# Mutating an antibody Fv against a Sphingobacteriaceae helix-turn-helix protein

The surface covered by this antibody Fv ran across the target's helices and onto neighbouring strands and loops, mixing charged side chains with hydrophobic ones. The target was an HTH (helix-turn-helix) domain-containing protein from Sphingobacteriaceae, possibly just one domain of it. All structures and outcomes here were computed, and none was measured.

Target sequence: MRSKINLYESLDYLISSSSTGTRKELANKFGVSERTISRYLEMMNENGAAIRYNRLKRSFCYQKPGRFIVALEFRPSI

Starting Fv: VH: QVQLQQSGAELVRPGASVTLSCKASGYDFTDYNIHWVKQTPVHGLEWIGTIFPFNDKAAYNQKFKGKAILTAGKSSSTAYMELRSLTSEDSAVYYCTGFIPSEAYWGQGTLVTVSA VL: DVVMTQTPLSLPVSLGDQASISCRSSQSLLFYNNNYFLHWYLQKPGQSPNLLIYKASNRASGVPDRFSGSGSGTDFTLKISRVEAEDLGVYFCSQLLQRPFTFGGGTKLEIK

A model of the two together, with the target as the first chain:
Amino acid sequence: MRSKINLYESLDYLISSSSTGTRKELANKFGVSERTISRYLEMMNENGAAIRYNRLKRSFCYQKPGRFIVALEFRPSI
Amino acid sequence: QVQLQQSGAELVRPGASVTLSCKASGYDFTDYNIHWVKQTPVHGLEWIGTIFPFNDKAAYNQKFKGKAILTAGKSSSTAYMELRSLTSEDSAVYYCTGFIPSEAYWGQGTLVTVSA
Amino acid sequence: DVVMTQTPLSLPVSLGDQASISCRSSQSLLFYNNNYFLHWYLQKPGQSPNLLIYKASNRASGVPDRFSGSGSGTDFTLKISRVEAEDLGVYFCSQLLQRPFTFGGGTKLEIK
């Protein structure tokens, strides 16, 4: 779980700053397969991130303003 | 092997509430979303909402806000959907489904019948 | 919202025929290069939907190679090269690229 959180947080930073590069470059950067990168991005889209690749920016980008957060949270009962 | 096992059929009166369950097995329940889908002959398949069990955050199709409430029990590996203020239009088969990790799995469905 | 439109609504066939089902989206489903977030499911009578094709063209585990998916942008096709009795049921397309997640209206494959 810890390493998955770190990968999601790193992807969010890179996506939000339009600095991911290609899927292959992300895979190399994180030492994982391209399939693994795709799986993480798919999970982010299931959670509403609406990520698409932008060829002009050479980056995966959120299609609407936002950040992806997979943090441990305290949730008050009210 | 991944399995999503849903609770049994419900026969309920208008105005009541019902809670449906979806028990997951064969994977780490907190790692993947559970989506809820309504099926009727008139409207086909409709996405109700999504729960992420890791952080208990739910998101809803605008059409179902106020109708459905999604929660998850981490210790029991079970997702729940409460349907409130039932009417005959809520009579449907309800599915839980998710991509785990890359292929979709579906529960067997729960029939809800709302009758006076 | 991304509207998913399937045609035909009903597709009568003889066993052994080729079948072709269309799904059109109101917006591009392009995710990355030639990767499209379009999925196909089969719901056999009395069963839940089962995944057939994910990301437009990838067969799910255990799906026979007589099923193939193709298409790009907003236009997608599911083909069955030789229909068998076990292929009968309702076919749905879906997108989970952006919320709200949406499904096609379904295509009933039935024996004429």

Numbering is sequential along each chain and follows no antibody scheme. Binder residues are labelled heavy or light, and unlabelled residues belong to the target. Each mutant was made from, and compared with, the current lead, initially the starting Fv.

## Heavy P101L + light L97R

With heavy P101L + light L97R introduced, predicted binding weakened. Heavy Pro101 in CDR-H3 had rested against target Arg39, and light Leu97 in CDR-L3 against Arg52. The mutant could not be placed reliably on the target. An arginine facing Arg52 might be repelled, and removing a proline might loosen CDR-H3, but neither mutation was tested alone.

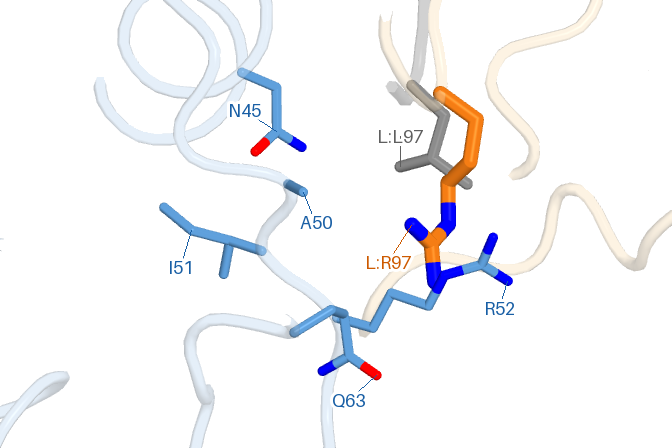
Light L97R, laid onto the earlier design's pose near target Ala50, Arg52 and Gln63, with the old side chain gray, the new one orange and target residues blue. Dashes in these pictures mark polar contacts in a single prediction; only those that persist from model to model count as bonds in the text.

## Heavy N55Y + light Y32F

The pair heavy N55Y + light Y32F was predicted to weaken the interaction. Heavy Asn55 in CDR-H2 had only grazed target Ile69 and Ala71. Light Tyr32 in CDR-L1 had lain against Arg23, Tyr53 and Phe60 and hydrogen-bonded to the Arg23 backbone. No trustworthy binding geometry emerged, so the loss could have reflected the missing hydroxyl, the added bulk in CDR-H2, or both.

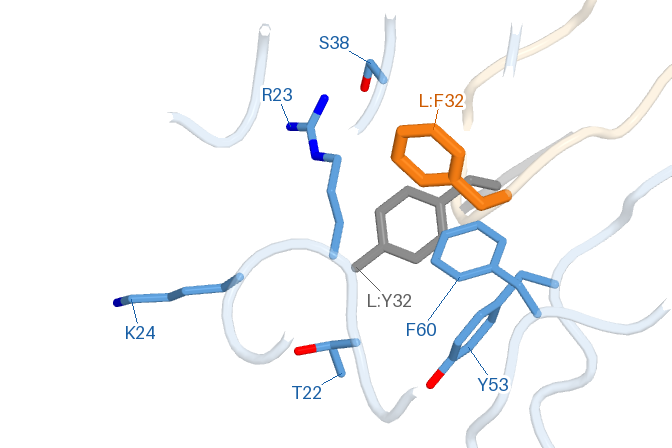
Light Y32F beside target Arg23, Tyr53 and Phe60.

## Light L97F

Following light L97F, predicted binding was enhanced. Leucine had contacted only target Arg52, on a strand, whereas phenylalanine also reached Ala50 and Gln63 in the nearby loops. The broad ring probably covered this patch more fully, and aromatic faces pair well with arginine. In CDR-L1, light Tyr32 moved its hydrogen bond from the backbone of Arg23 to the side chain, and light Phe31 exchanged Ile51 for Ser38. This mutant became the current lead.

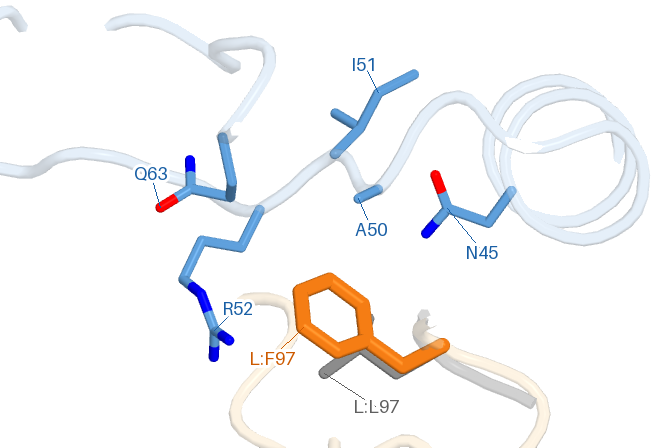
Light L97F with target Ala50, Ile51, Arg52 and Gln63.

## Light F37N

Light F37N was likely a looser binder than the current lead. The phenylalanine in CDR-L1 had only skimmed target Glu42, Asn45 and Ile51, and asparagine made no lasting contact. So slight a contact hardly explains the loss, though the ring may also have supported its own loop.

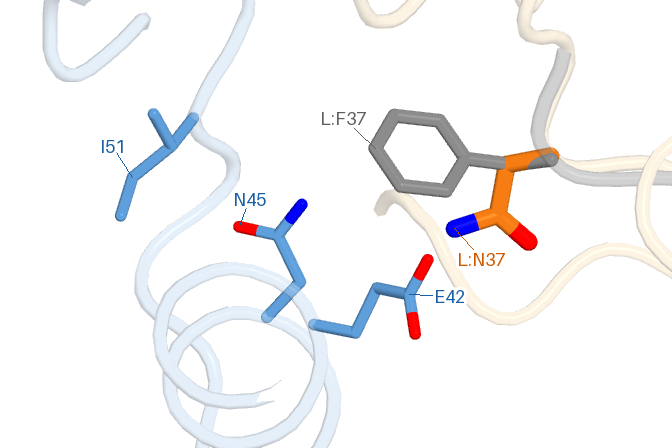
Light F37N near target Glu42, Asn45 and Ile51.

## Heavy T50S

When heavy T50S was introduced, modelled binding weakened. Threonine in CDR-H2 had just brushed target Glu46, and serine lost that touch. Heavy Asn33 also lost its packing against Met43, and heavy Pro101 its backbone hydrogen bond to Arg39. The threonine methyl group may have helped position neighbouring residues.

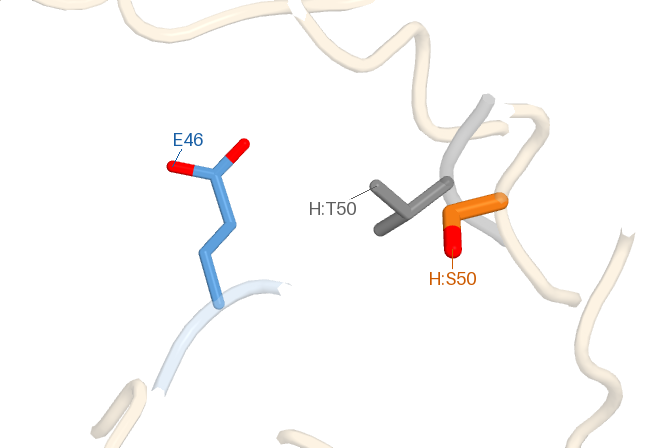
Heavy T50S beside target Glu46.

## Heavy N33S

The predicted effect of heavy N33S was a weaker interaction. Asparagine in CDR-H1 had sat against target Met43 and hydrogen-bonded to both Glu46 and Asn47, all on one helix. Serine kept only the bond to Asn47. An amide can donate and accept through separate atoms, and the shorter serine apparently could not span the same partners.

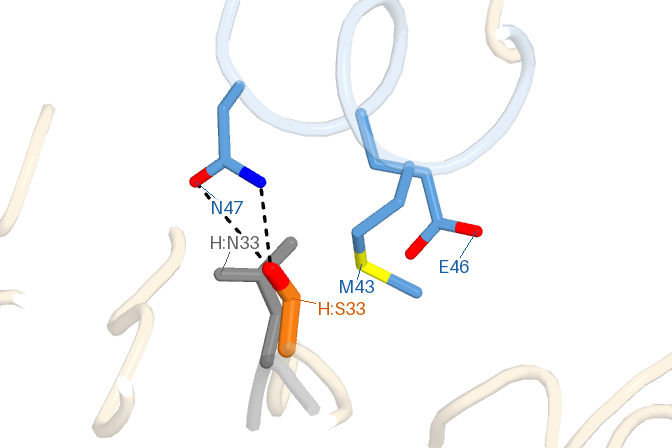
Heavy N33S with target Met43, Glu46 and Asn47.

## Heavy F54R

Following heavy F54R, predicted binding was reduced. The phenylalanine in CDR-H2 had nestled against target Met1, Ile5, Val70 and Glu73, a mostly hydrophobic group. Arginine gave up this packing and brought its positive charge close to Arg75. Lost burial and charge repulsion probably both contributed.

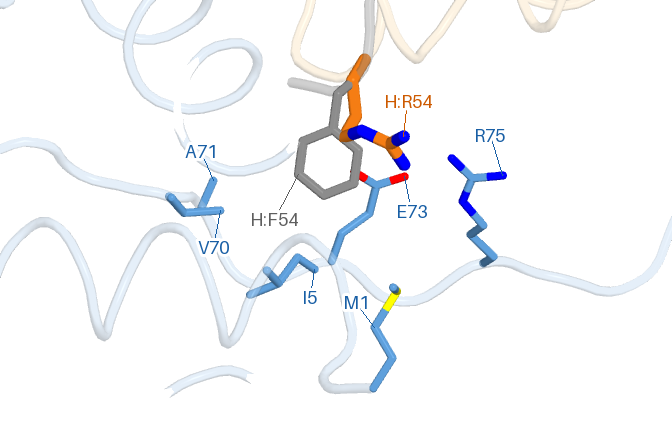
Heavy F54R among target Met1, Ile5, Val70, Glu73 and Arg75.

## Light L30G + light F97L

Light L30G + light F97L was likely far looser than the current lead. At light position 30, in CDR-L1, glycine kept the backbone hydrogen bond to target Arg52. Leucine at light position 97 lost Ala50 and Gln63, and the Fv shifted on the target. The reversion undid an earlier gain, and a flexible glycine may have added to the cost.

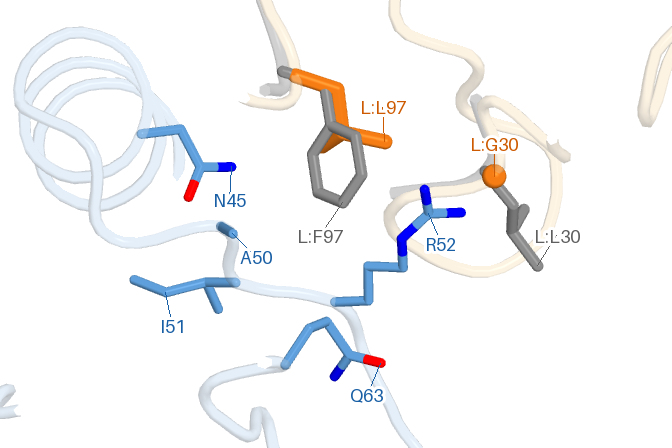
Light F97L and light L30G near target Ala50, Arg52 and Gln63.

## Heavy F99Y + light F31Y

With heavy F99Y + light F31Y in place, binding was expected to weaken. Heavy position 99, in CDR-H3, lost its backbone hydrogen bond to target Arg39 and only grazed Glu46. Light Tyr31 kept the phenylalanine's contacts with Leu41 and Phe60 and its backbone pairing with Tyr53, but lost Ser38. Neither added hydroxyl found a hydrogen-bond partner on the target, and the cost could not be assigned to either alone.

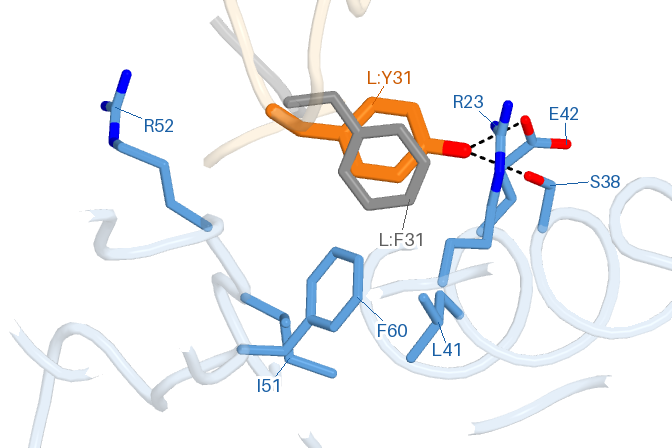
Light F31Y with target Ser38, Leu41 and Phe60.

## Heavy F52L

Heavy F52L left the predicted interaction about the same. Phenylalanine in CDR-H2 had pressed against target Met43, while leucine made only glancing contact with Met1, Met43 and Asn47. The original ring evidently contributed little that a smaller hydrophobic group could not.

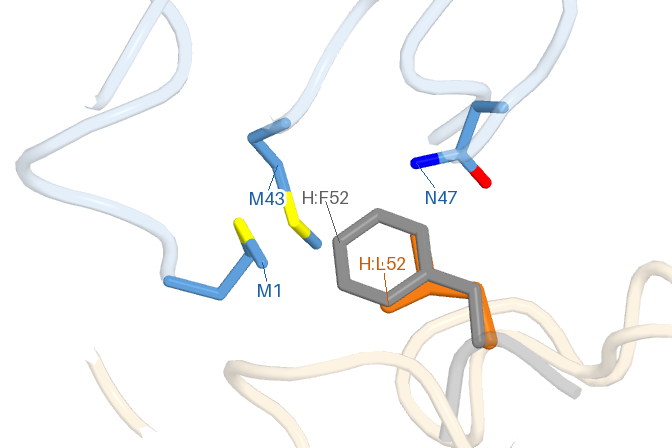
Heavy F52L near target Met1, Met43 and Asn47.

## Light Y54N

Following light Y54N, predicted binding was essentially unaltered. This framework tyrosine had only brushed target Arg35, and asparagine made no persistent contact. The position appeared peripheral to the interface.

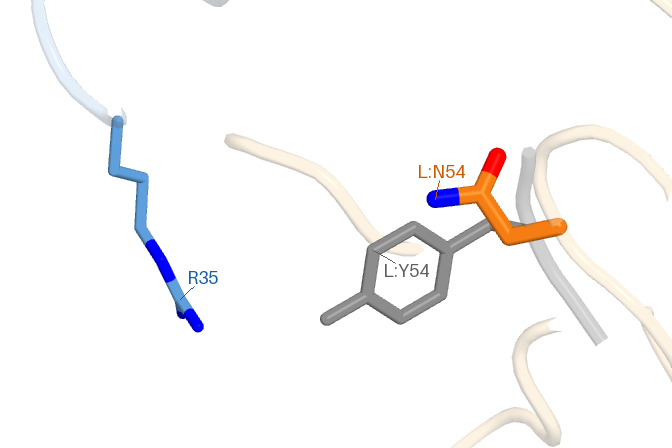
Light Y54N near target Arg35.

## Light F97M

Light F97M was likely looser than the current lead. Like leucine, methionine contacted target Arg52 but missed Ala50 and Gln63. A new salt bridge from heavy Asp56 to Arg75 did not make up the difference. Hydrophobicity alone seemed insufficient here, which pointed to the ring's shape and breadth.

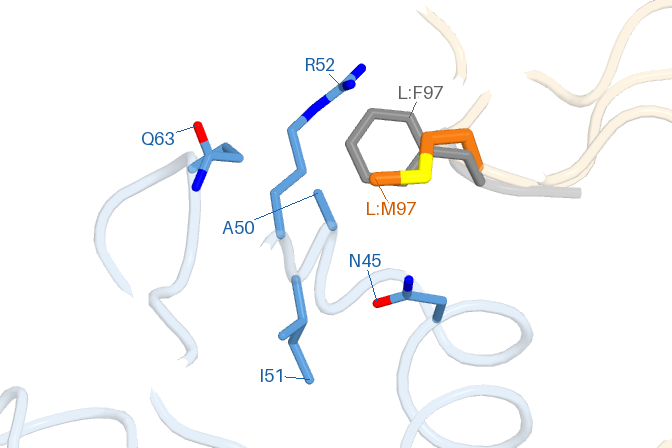
Light F97M with target Ala50, Arg52 and Gln63.

## Light Y32Q

When light Y32Q was introduced, predicted binding weakened greatly. Glutamine still contacted target Tyr53 and Phe60 but lost both the packing and the hydrogen bond with Arg23. Tyrosine had offered a flat ring and a polar tip together, and a flexible amide apparently could not replace that combination.

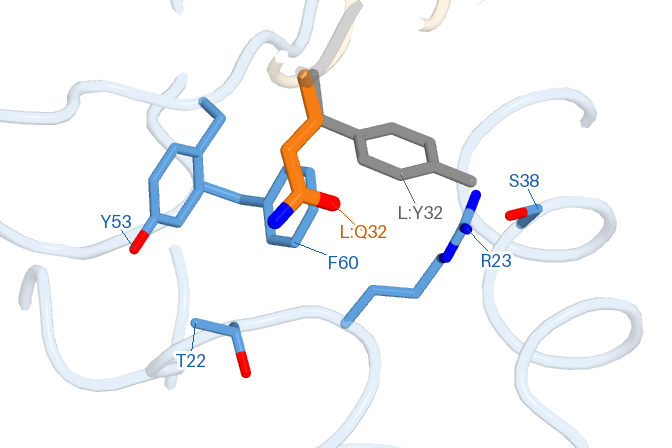
Light Y32Q beside target Arg23, Tyr53 and Phe60.

## Heavy F52N + light F97Q

The pair heavy F52N + light F97Q greatly weakened the modelled interaction. Polar amides replaced the rings that had covered target Met43 and the patch of Ala50, Arg52 and Gln63. The complex could not be modelled with confidence. Losing hydrophobic cover on both chains is a plausible cause, but the individual contributions were unknown.

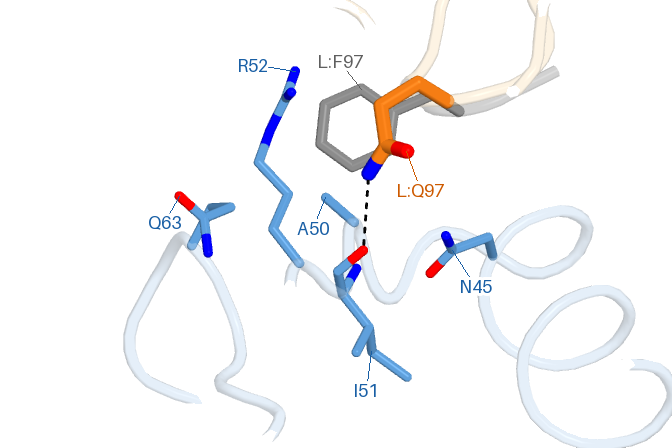
Light F97Q near target Ala50, Arg52 and Gln63.

## Heavy N33S + light S28N

Following heavy N33S + light S28N, predicted binding was reduced. Heavy Ser33 again kept the bond to target Asn47 while losing Met43 and Glu46. Light Asn28 in CDR-L1 preserved the serine's backbone hydrogen bond to Arg52. Since heavy N33S had been unfavorable alone, it could account for the result, and light S28N did not rescue it.

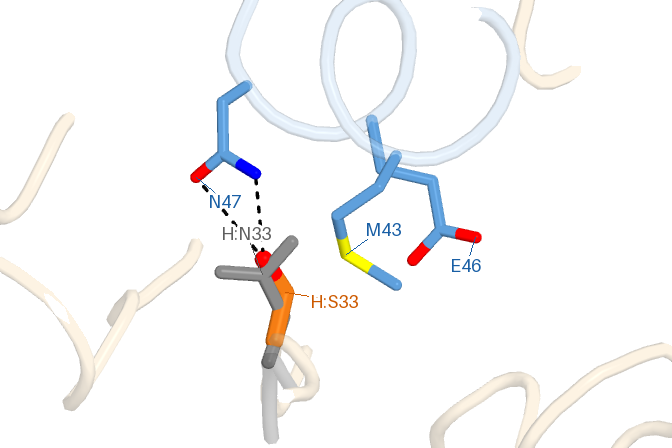
Heavy N33S beside target Met43, Glu46 and Asn47.

## Light F101I

Light F101I was likely looser than the current lead. The phenylalanine in CDR-L3 had lain against target Glu46, which isoleucine did not hold. Glu46 also accepted hydrogen bonds from heavy Asn33 and heavy His35, so the ring may have helped enclose that polar network.

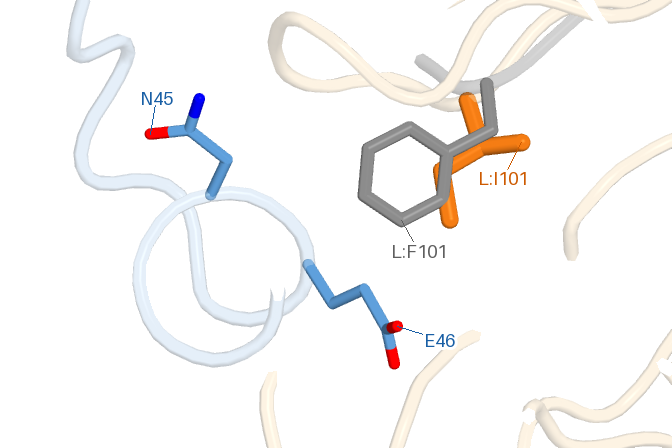
Light F101I near target Asn45 and Glu46.

## Heavy F52W + light N33Y

With heavy F52W + light N33Y introduced, predicted binding improved. Tryptophan kept the phenylalanine's contact with target Met43 and extended to Tyr8, Phe68 and Val70. In CDR-L1, light Asn33 had made no sustained contact, whereas tyrosine settled against Tyr53 and Arg55. Both larger rings covered additional surface, so either or both could have produced the gain.

Light Tyr32 returned to the Arg23 backbone, and light Asn35 regained a hydrogen bond to Arg23. This mutant, which retained light L97F, became the current lead.

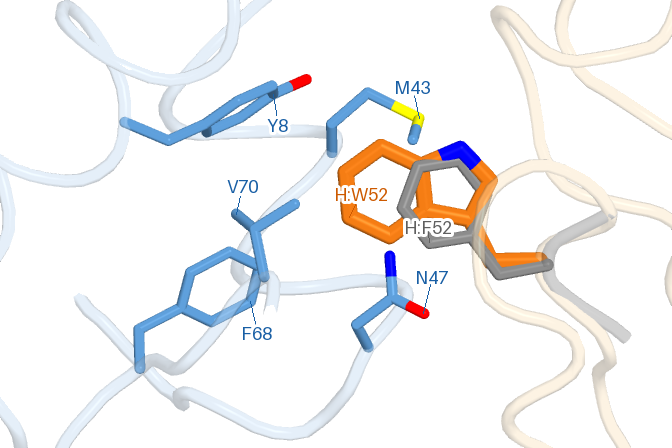
Heavy F52W among target Tyr8, Met43, Phe68 and Val70.

## Heavy N55I

Heavy N55I left the predicted interaction about the same. In the current lead, asparagine had hydrogen-bonded to the backbone of target Val70, whereas isoleucine merely brushed Val70 and Ala71. Light Ser28 gained a hydrogen bond to Arg52. The lost bond was perhaps worth little or offset elsewhere, and the mutation was not carried forward.

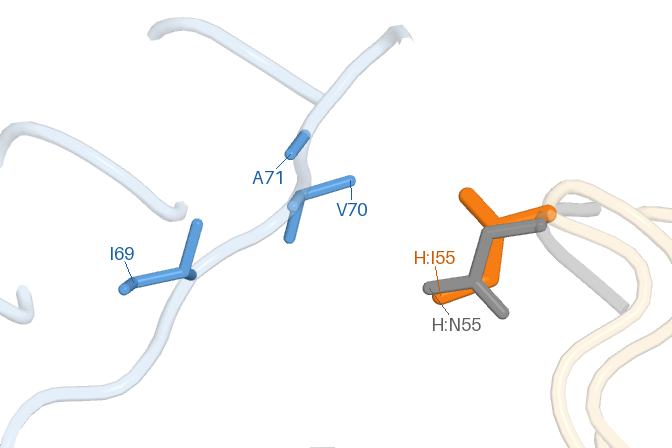
Heavy N55I beside target Ile69, Val70 and Ala71.

## The final design and what the target favored

The best design carried heavy F52W + light N33Y + light L97F. It was predicted to bind far better than the starting Fv, although its interface was modelled with only moderate confidence.

Final Fv: VH: QVQLQQSGAELVRPGASVTLSCKASGYDFTDYNIHWVKQTPVHGLEWIGTIWPFNDKAAYNQKFKGKAILTAGKSSSTAYMELRSLTSEDSAVYYCTGFIPSEAYWGQGTLVTVSA VL: DVVMTQTPLSLPVSLGDQASISCRSSQSLLFYYNNYFLHWYLQKPGQSPNLLIYKASNRASGVPDRFSGSGSGTDFTLKISRVEAEDLGVYFCSQLFQRPFTFGGGTKLEIK

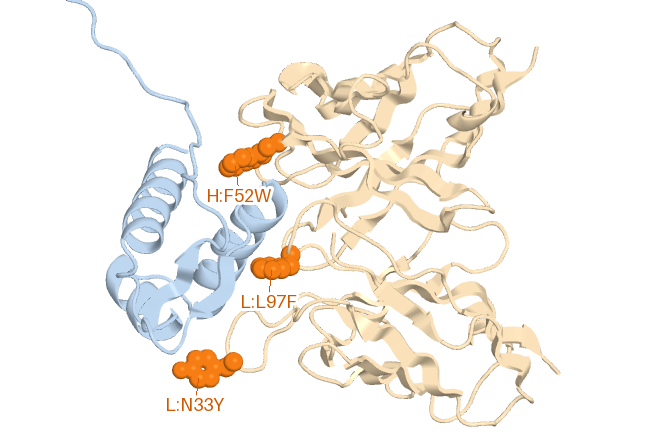
The final complex, with the target pale blue, the binder pale orange and the side chains that differ from the start as orange spheres.

The predictions favored aromatic side chains around a polar centre. At that centre, target Glu46 and Asn47 were well served by the amide of heavy Asn33, with heavy His35 also bonding to Glu46 and light Phe101 lying against it. Salt bridges from heavy Asp31 to Lys4 and from light Lys55 to Glu42 were present but never tested by mutation.

On the light chain, the predictions favored phenylalanine at position 97 over Ala50, Arg52 and Gln63, and tyrosine at position 32 against Arg23, Tyr53 and Phe60. On the heavy chain, they favored keeping Phe54 against the hydrophobic Met1, Ile5 and Val70. Heavy Trp52 and light Tyr33 extended the aromatic coverage, but were supported only as a pair.

The predictions argued against replacing the light-chain rings at positions 32, 37, 97 and 101 with the non-aromatic side chains tried, against trimming heavy Asn33 or heavy Thr50 to serine, and against placing positive charge near target Arg75. Light position 54 and heavy position 55 each tolerated a substitution, but with no predicted gain.